# Designing a minibinder against a GntR family regulator

The target was a GntR family transcriptional regulator from Micrococcales, possibly a single domain of the full protein. The binding site was an arginine-rich surface formed by two helices, short strands and the adjoining loops.

Target sequence: MDLTLSLSVDPQSAVPPYEQLRRQIAKQIMNHELAAGDRLPPVRRLAEQLGMAANTVARVYRELEANGYVITRGRAGTFISDIAPADPQAAGTAAALSTTYVADLRALGFGPTVISQFVTEALRGTSE

Starting binder, 63 residues: SFEDLSESEQELLIMKRKFEAKLEAARANKGYTPEDIQALIDRFLIYKYDPEYPDDEMEAVLQ

Structure prediction before any mutation:
């Protein structure tokens, strides 16, 4: 599947073009429209197809990799990771759990920074 | 540690370190503007994520 067929970047939007592109690719990965192991287009090819600067697209790929959506394999290219849950119901359940978590901690009087810190500490505990 | 990383992760770390050394040298060069530094960073990102992009200088740095 060619990514450019389902992508649109609106230069009139208040959302910067790179953020529009990043969000659309991430959504397609999480919805399994892009399968794990699929190869992203080379940066310059995608940039030409979307009318974007190549460095903007490269920065999008960097952000996607930093967040675990893609994995570079050197000169073989950049590939979709297996980050998306296999079951769409699991994604919905995770969203609901996250909403409840935030609401419960807000009710206890915590703000966003501390709420995020609790997630970070929980992740450190499970990785040890 | 470095030895615990996969081969692909080792290659990426080496590539990053080699590019950082080149970037440090460029920053020490009084002829480089902030725009020149950003252009070098962008060149590296395009090279990293575009396997069809030939860049002999960047390839030599990253060998």
């Amino acid at each position: 599947m060619d990514l450019t067929l389902s992508l649109s970047v609106d230069p009139q939007s208040a959302v910067p073009p790179y953020e529009q592109l990043r969000r659309q690719i991430a959504k397609q990965i999480m919805n399994h429209e892009l399968a794990a192991g699929d190869r992203l287009p080379p940066v310059r090819r995608l940039a030409e197809q979307l009318g974007m600067a190549a460095n903007t697209v490269a920065r999008v790929y960097r952000e996607l990799e930093a967040n675990g959506y893609v994995i570079t394999r050197g000169r073989a290219g950049t590939f979709i990771s297996d980050i998306a849950p296999a079951d769409p119901q699991a994604a919905g359940t995770a969203a609901a759990l996250s909403t409840t978590y935030v609401a419960d901690l807000r009710a206890l009087g915590f703000g966003p920074t501390v709420i995020s810190q609790f997630v970070t500490e929980a992740l450190r505990g499970t990785s040890e | 540690s470095f030895e615990d990383l996969s081969e692909s992760e080792q290659e990426l770390l080496i590539m990053k370190r080699k590019f950082e050394a080149k970037l440090e040298a460029a920053r020490a060069n009084k002829g480089y503007t902030p725009e020149d530094i950003q252009a070098l960073i962008d060149r590296f990102l395009i090279y990293k994520y575009d396997p069809e992009y030939p860049d002999d200088e960047m390839e030599a740095v990253l060998q």

None of these binders was made or tested, so every structure and binding effect here is a prediction. Each variant added substitutions to the reference, meaning the best design up to that point, and was compared with it.

## D42L/P51E/E52Y

In the binder's second helix, Asp42 hydrogen-bonded to target Asn55 and formed a salt bridge with Arg59. In the following loop, Pro51 lay against target Arg75, and Glu52 paired with target Arg45.

For binding to the target, D42L/P51E/E52Y was predicted to be strongly detrimental. The variant could not be placed reliably. Removing two salt bridges and a loop-stiffening proline may have been too much at once.

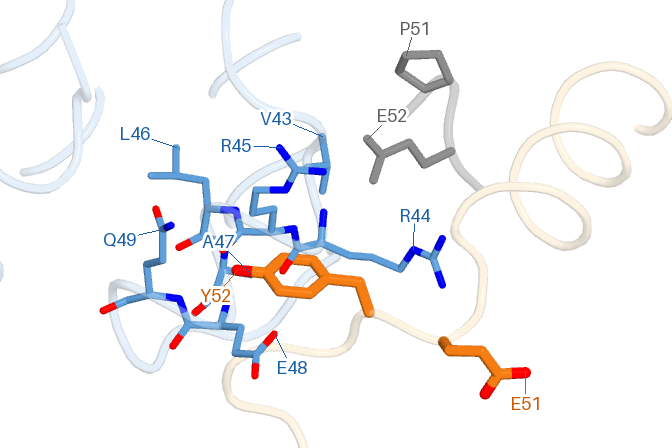
P51E and E52Y overlaid on the earlier pose near target Arg44 and Arg45, with old side chains gray, new ones orange and target residues blue. Dashes in these pictures mark polar contacts in a single prediction; the text goes by what most predictions agree on, which may be fewer bonds.

## Q38D/I46N/E52Y

Binder Gln38 grazed target Arg59, while Ile46 nestled against target Arg44, Ala54 and Asn55. Glu52 touched target Pro42 besides its Arg45 partner.

As far as binding the target goes, Q38D/I46N/E52Y was expected to be highly detrimental. No dependable binding mode emerged. Polar asparagine may have been a poor replacement for isoleucine's hydrophobic surface, though Tyr52 was again a suspect.

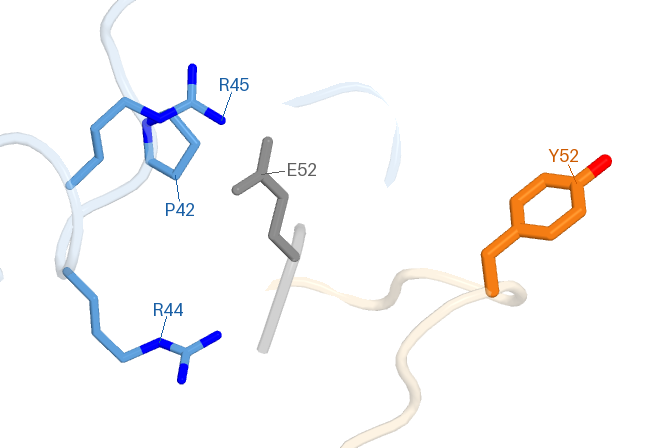
E52Y overlaid on the earlier pose beside target Pro42, Arg44 and Arg45.

## D42E/I46E/Y47R

Binder Asp42 and Ile46 both met target Asn55, and Tyr47 rested against target Arg75, hydrogen-bonding to it through the backbone.

D42E/I46E/Y47R made predicted binding much weaker, with no trustworthy pose. Glu46 would put a charge where a hydrophobic group had fitted, and Arg47 would face another arginine, so either could have contributed.

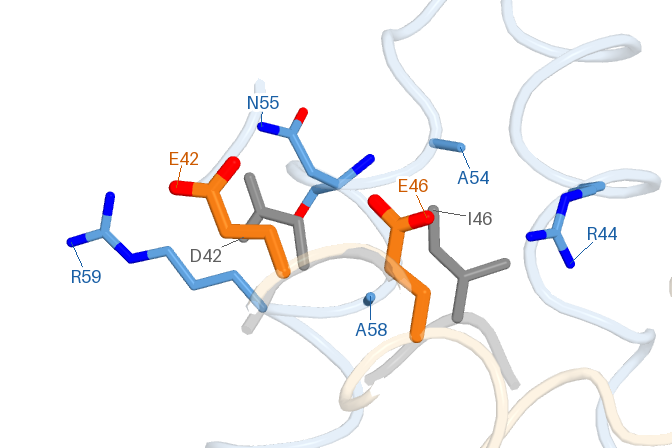
I46E and D42E near target Arg44, Ala54, Asn55 and Arg59.

## Y47H/E52I/M58F

Binder Tyr47 contacted target Arg75, and Glu52 engaged target Pro42, Arg44 and Arg45. Met58, in the third helix, had no consistent contact with the target.

Y47H/E52I/M58F likely made the design a far tighter binder in the model, and it became the reference. Yet neither His47 nor Phe58 held a steady contact, and Ile52 only brushed target Arg44. The gains came elsewhere, including a hydrogen bond from binder Ser8 to the backbone of target Arg75 and a salt bridge from Glu11 to its side chain. The new residues' own contacts did not explain the improvement, which may have reflected a shift in how the binder sat.

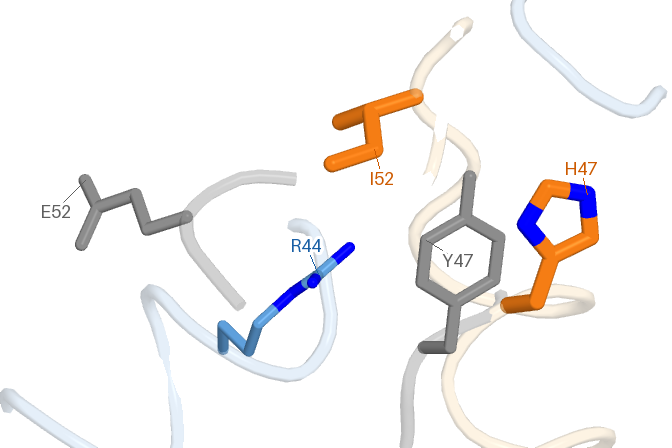
E52I and Y47H near target Arg44, with the old binder overlaid on the new pose.

## F44L/L45E/I52D

Binder Phe44 had no lasting target contact, Leu45 leaned on target Arg59 and Arg62, and Ile52 skimmed target Arg44.

For binding to the target, F44L/L45E/I52D was computed to be very detrimental. Glu45 and Asp52 formed salt bridges with target Arg62 and Arg45, respectively, but binder Ser8 and Glu11 lost their links to target Arg75. The added charge pairs apparently did not compensate, and shrinking Phe44 may also have disturbed the binder's own packing.

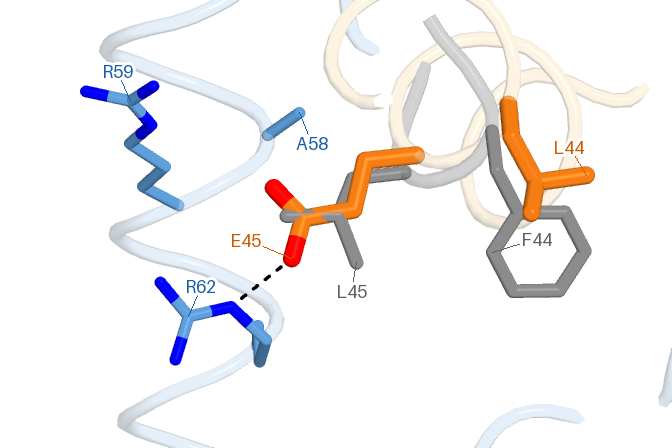
L45E and F44L near target Ala58, Arg59 and Arg62.

## S8T/D42W/Y49F

Binder Ser8, in the first helix, hydrogen-bonded to the target backbone at Arg73, Arg75 and Ala76. Asp42 held target Asn55 and Arg59. Tyr49 sat among target Val43, Tyr61, Arg62 and Thr72 and hydrogen-bonded to Glu65.

As far as predicted binding goes, S8T/D42W/Y49F was severely detrimental. The model found no convincing placement. Phenylalanine lacks tyrosine's hydroxyl and tryptophan cannot form aspartate's salt bridge, so two polar anchors were probably lost together.

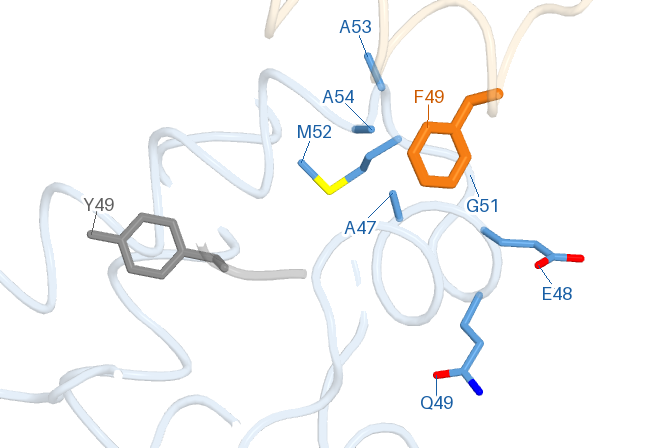
Y49F overlaid on the earlier pose, with target residues including Met52, Ala53 and Ala54.

## E9G/Q38E/D50E

Binder Glu9 paired with target Arg73, and Gln38 lay against target Arg59. Asp50, in the loop, bound both the backbone and the side chain of target Arg44.

E9G/Q38E/D50E made modelled binding far weaker and left the pose uncertain. Glutamate keeps aspartate's charge, but its extra carbon may have spoiled the close fit at position 50. Glycine could also have loosened the first helix.

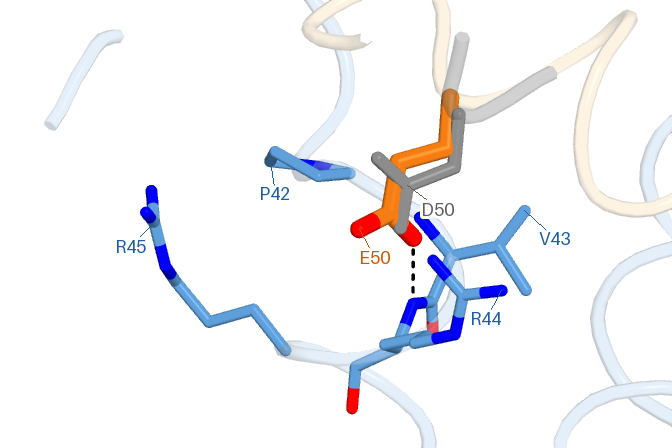
D50E beside target Pro42, Val43, Arg44 and Arg45.

## L12I/R43Q/Y49L

Binder Leu12 lightly touched target Thr72 and Gly74, and binder Arg43 sat near the like-charged target Arg44. Tyr49 reached across to target Tyr61, Arg62 and Glu65.

L12I/R43Q/Y49L was predicted to give a much looser binder than the reference, with no well-defined complex. Any relief from removing the charge repulsion was probably outweighed by losing Tyr49's ring and hydroxyl.

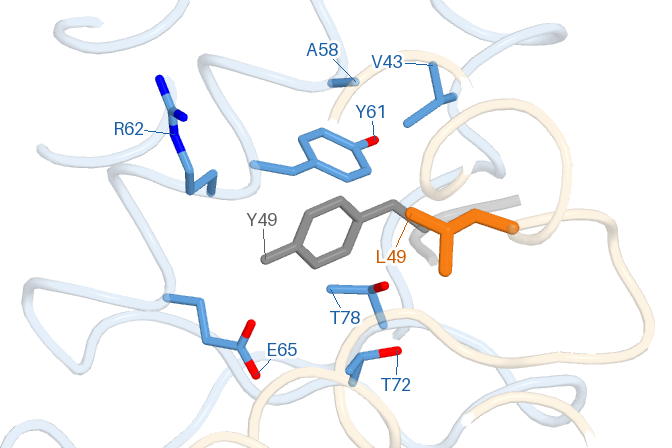
Y49L overlaid on the earlier pose among target Val43, Tyr61, Arg62 and Glu65.

## S8E/H47Y/I52E

Binder Ser8 bonded to the target backbone around Arg75, whereas His47 and Ile52 made little or no contact.

For binding to the target, S8E/H47Y/I52E was predicted to be beneficial. It became the reference, keeping Phe58 while restoring the original residues at 47 and 52. Glu8 lay against target Arg75 and Ala76, with a main-chain hydrogen bond to Arg75. Tyr47 returned to that arginine, and Glu52 regained its salt bridge with target Arg45. Although Glu11 lost its salt bridge, fuller packing around target Arg75 and the restored charge pair plausibly helped.

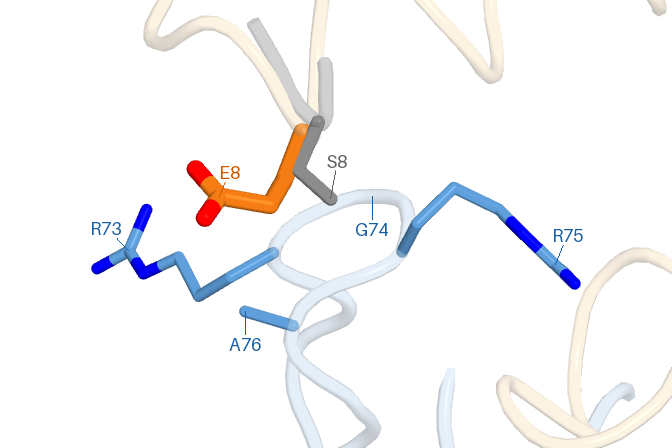
S8E beside target Arg73, Gly74, Arg75 and Ala76.

## E11W/I46A/E57K

Binder Glu11 rested on target Arg75, and Ile46 fitted against target Val43, Arg44, Ala54 and Asn55. Glu57, in the third helix, just reached target Arg44.

As far as binding the target goes, E11W/I46A/E57K was modelled as strongly detrimental. Trp11 only grazed target Arg75, Ala46 managed just a faint contact with target Ala58, and Lys57 brought positive charge near target Arg44. Lost hydrophobic packing and added repulsion were both plausible causes.

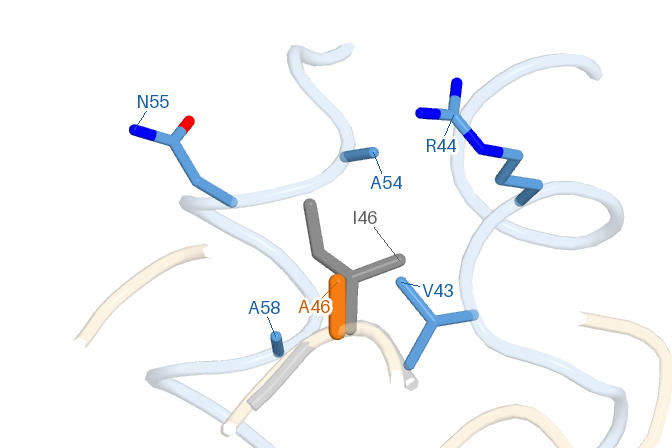
I46A among target Val43, Arg44, Ala54, Asn55 and Ala58.

## D50A/P51Q/Y53E

In the binder's loop, Asp50 gripped target Arg44, Pro51 touched target Pro42 and Arg75, and Tyr53 lay along target Arg44.

D50A/P51Q/Y53E made predicted binding weaker. Ala50 scarcely reached target Pro42, and Glu53 settled against target Arg75. Gln51 found new hydrogen bonds to target Arg39 and the Leu40 backbone, which may have partly offset the loop's lost hold on target Arg44.

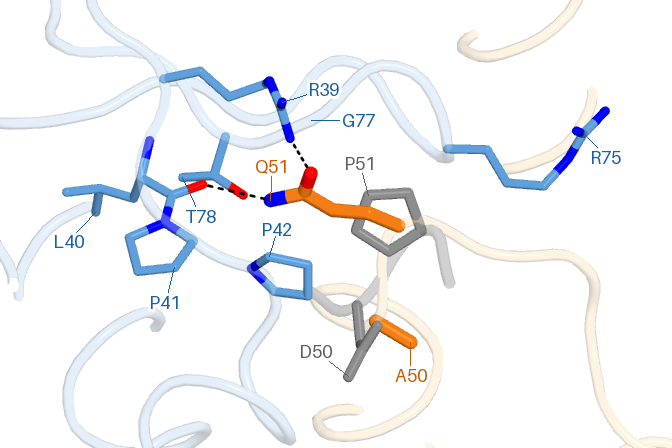
P51Q and D50A near target Arg39, Leu40, Pro42 and Arg75.

## E8S/L12A/Y53I

Binder Glu8 contacted target Arg75 and Ala76, Leu12 touched target Gly74, and Tyr53 covered target Arg44.

E8S/L12A/Y53I likely left the design neither tighter nor looser in the model, so the reference stayed. Ser8 resumed its hydrogen bonds to the target backbone, while Ala12 and Ile53 kept their predecessors' contacts. These positions apparently accepted smaller side chains that could do similar jobs.

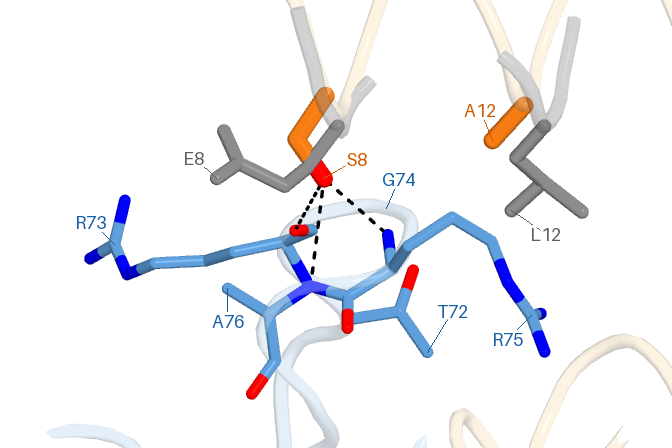
E8S and L12A beside the target stretch from Thr72 to Ala76.

## E8V/I46F/Y53D

Binder Glu8 sat against target Arg75 and Ala76, while Ile46 and Tyr53 both touched target Arg44.

For binding to the target, E8V/I46F/Y53D was expected to be highly detrimental. No credible pose was obtained. Phenylalanine may have been too bulky for isoleucine's place, although the loss of a polar group at 8 or of hydrophobic surface at 53 could also have mattered.

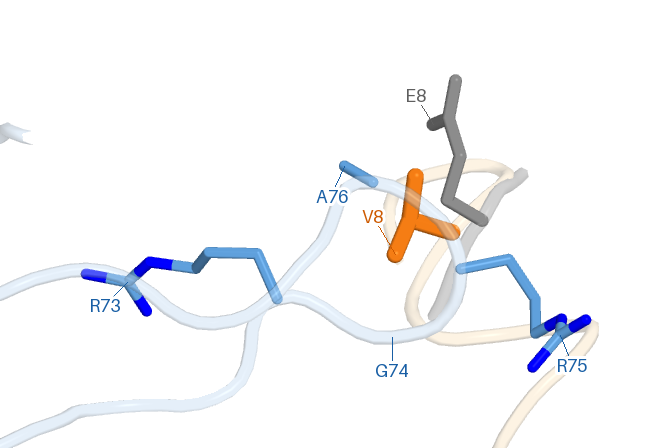
E8V overlaid on the earlier pose near target Arg73, Gly74, Arg75 and Ala76.

## E11Q/Y49K/E57F

Binder Glu11 touched target Arg75, and Glu57 brushed target Arg44. Tyr49 lay against target Tyr61 and Arg62 and hydrogen-bonded to Glu65.

As far as computed binding goes, E11Q/Y49K/E57F was very detrimental, and the binder's position became unreliable. Lysine might pair with target Glu65, but it lacks a ring and would sit near target Arg62. Removing two acids probably suited this basic surface poorly too.

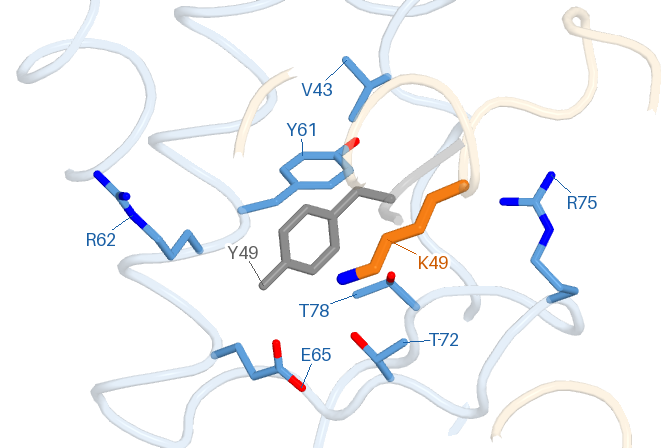
Y49K overlaid on the earlier pose among target Tyr61, Arg62, Glu65 and Thr72.

## E8D/E11K/N29D

Binder Glu8 and Glu11 both touched target Arg75, while Asn29, in a loop, had no regular target contact.

E8D/E11K/N29D made essentially no difference to predicted binding and was not carried forward. Asp8 preserved Glu8's contacts, Lys11 only skimmed target Arg75, and Asp29 stayed off the interface. The tolerated charge reversal suggested that an acid at 11 was not essential.

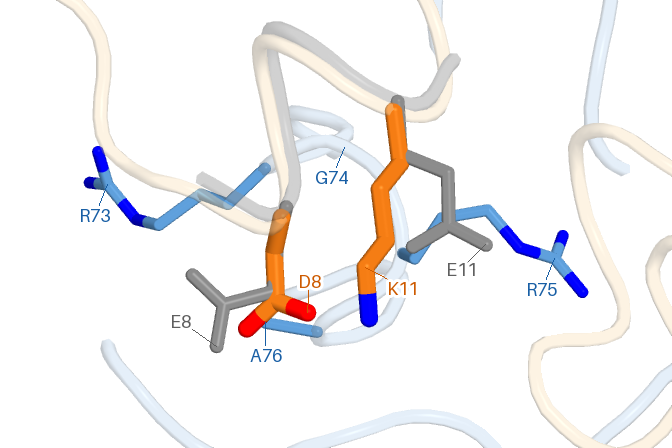
E8D and E11K near target Arg73, Gly74, Arg75 and Ala76.

## L45F/P54A/E57K

Binder Leu45 rested against target Arg62, while Pro54 and Glu57 each touched target Arg44 lightly.

L45F/P54A/E57K was predicted to make a far looser binder than the reference. Phe45 still met target Arg62, but Ala54 and Lys57 had no steady contacts, and binder Glu8 lost its hold on target Arg75 and Ala76. That distant loss hinted at a shifted fit, though the contacts did not identify the cause.

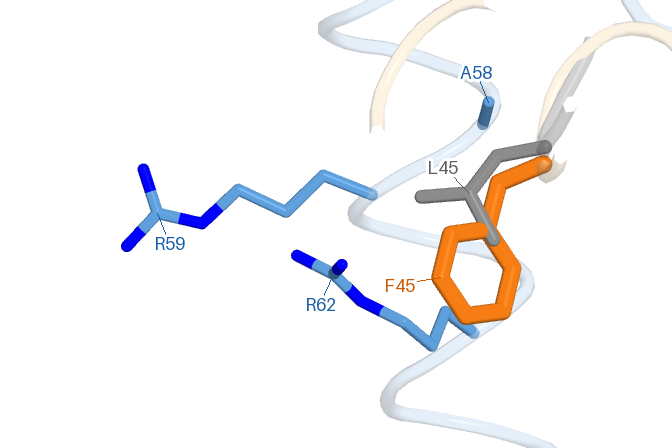
L45F near target Ala58, Arg59 and Arg62.

## The final design

The best design overall came from S8E/H47Y/I52E: SFEDLSEEEQELLIMKRKFEAKLEAARANKGYTPEDIQALIDRFLIYKYDPEYPDDEFEAVLQ

It had a confidently modelled interface and was predicted to bind far better than the start, yet it differed only by S8E/M58F. Neither substitution was tried alone. Serine at 8 performed comparably in one later variant, and Phe58 made no steady target contact, so any benefit from it was presumably indirect.

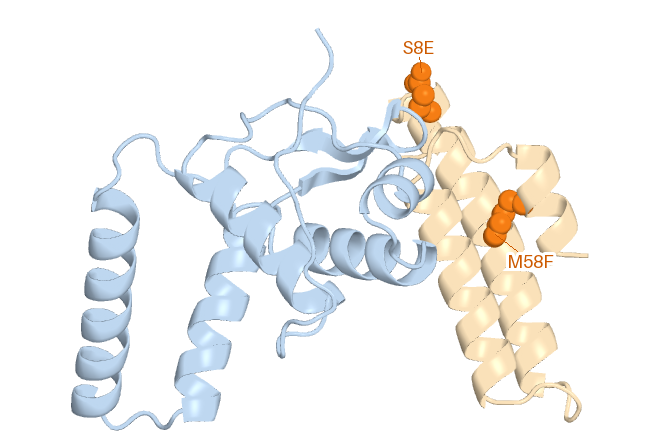
The whole final complex, with the target pale blue, the binder pale orange and side chains that differ from the start as orange spheres.

## What this target wants

The predictions favored keeping the binder's second helix and following loop largely intact. That meant short acids at 42, facing target Asn55 and Arg59, and at 50, facing target Arg44. It also meant leucine at 45 against target Arg62, isoleucine at 46 against target Ala54 and its neighbors, and tyrosine at 49 to pack by target Tyr61 and bond to Glu65. Every variant altering these positions was predicted to bind worse, though each carried other substitutions too.

Around target Arg75, the models favored serine or an acid at binder position 8, with Tyr47 and Pro51 alongside. Binder Glu52 and Lys48 supplied salt bridges to target Arg45 and Glu65, although Tyr47 and Glu52 were not indispensable. Positions 11, 12 and 53 tolerated some change.

The predictions argued against resizing the central hydrophobic residues, trading them for charges merely to add salt bridges, or replacing binder Glu57 with lysine near target Arg44.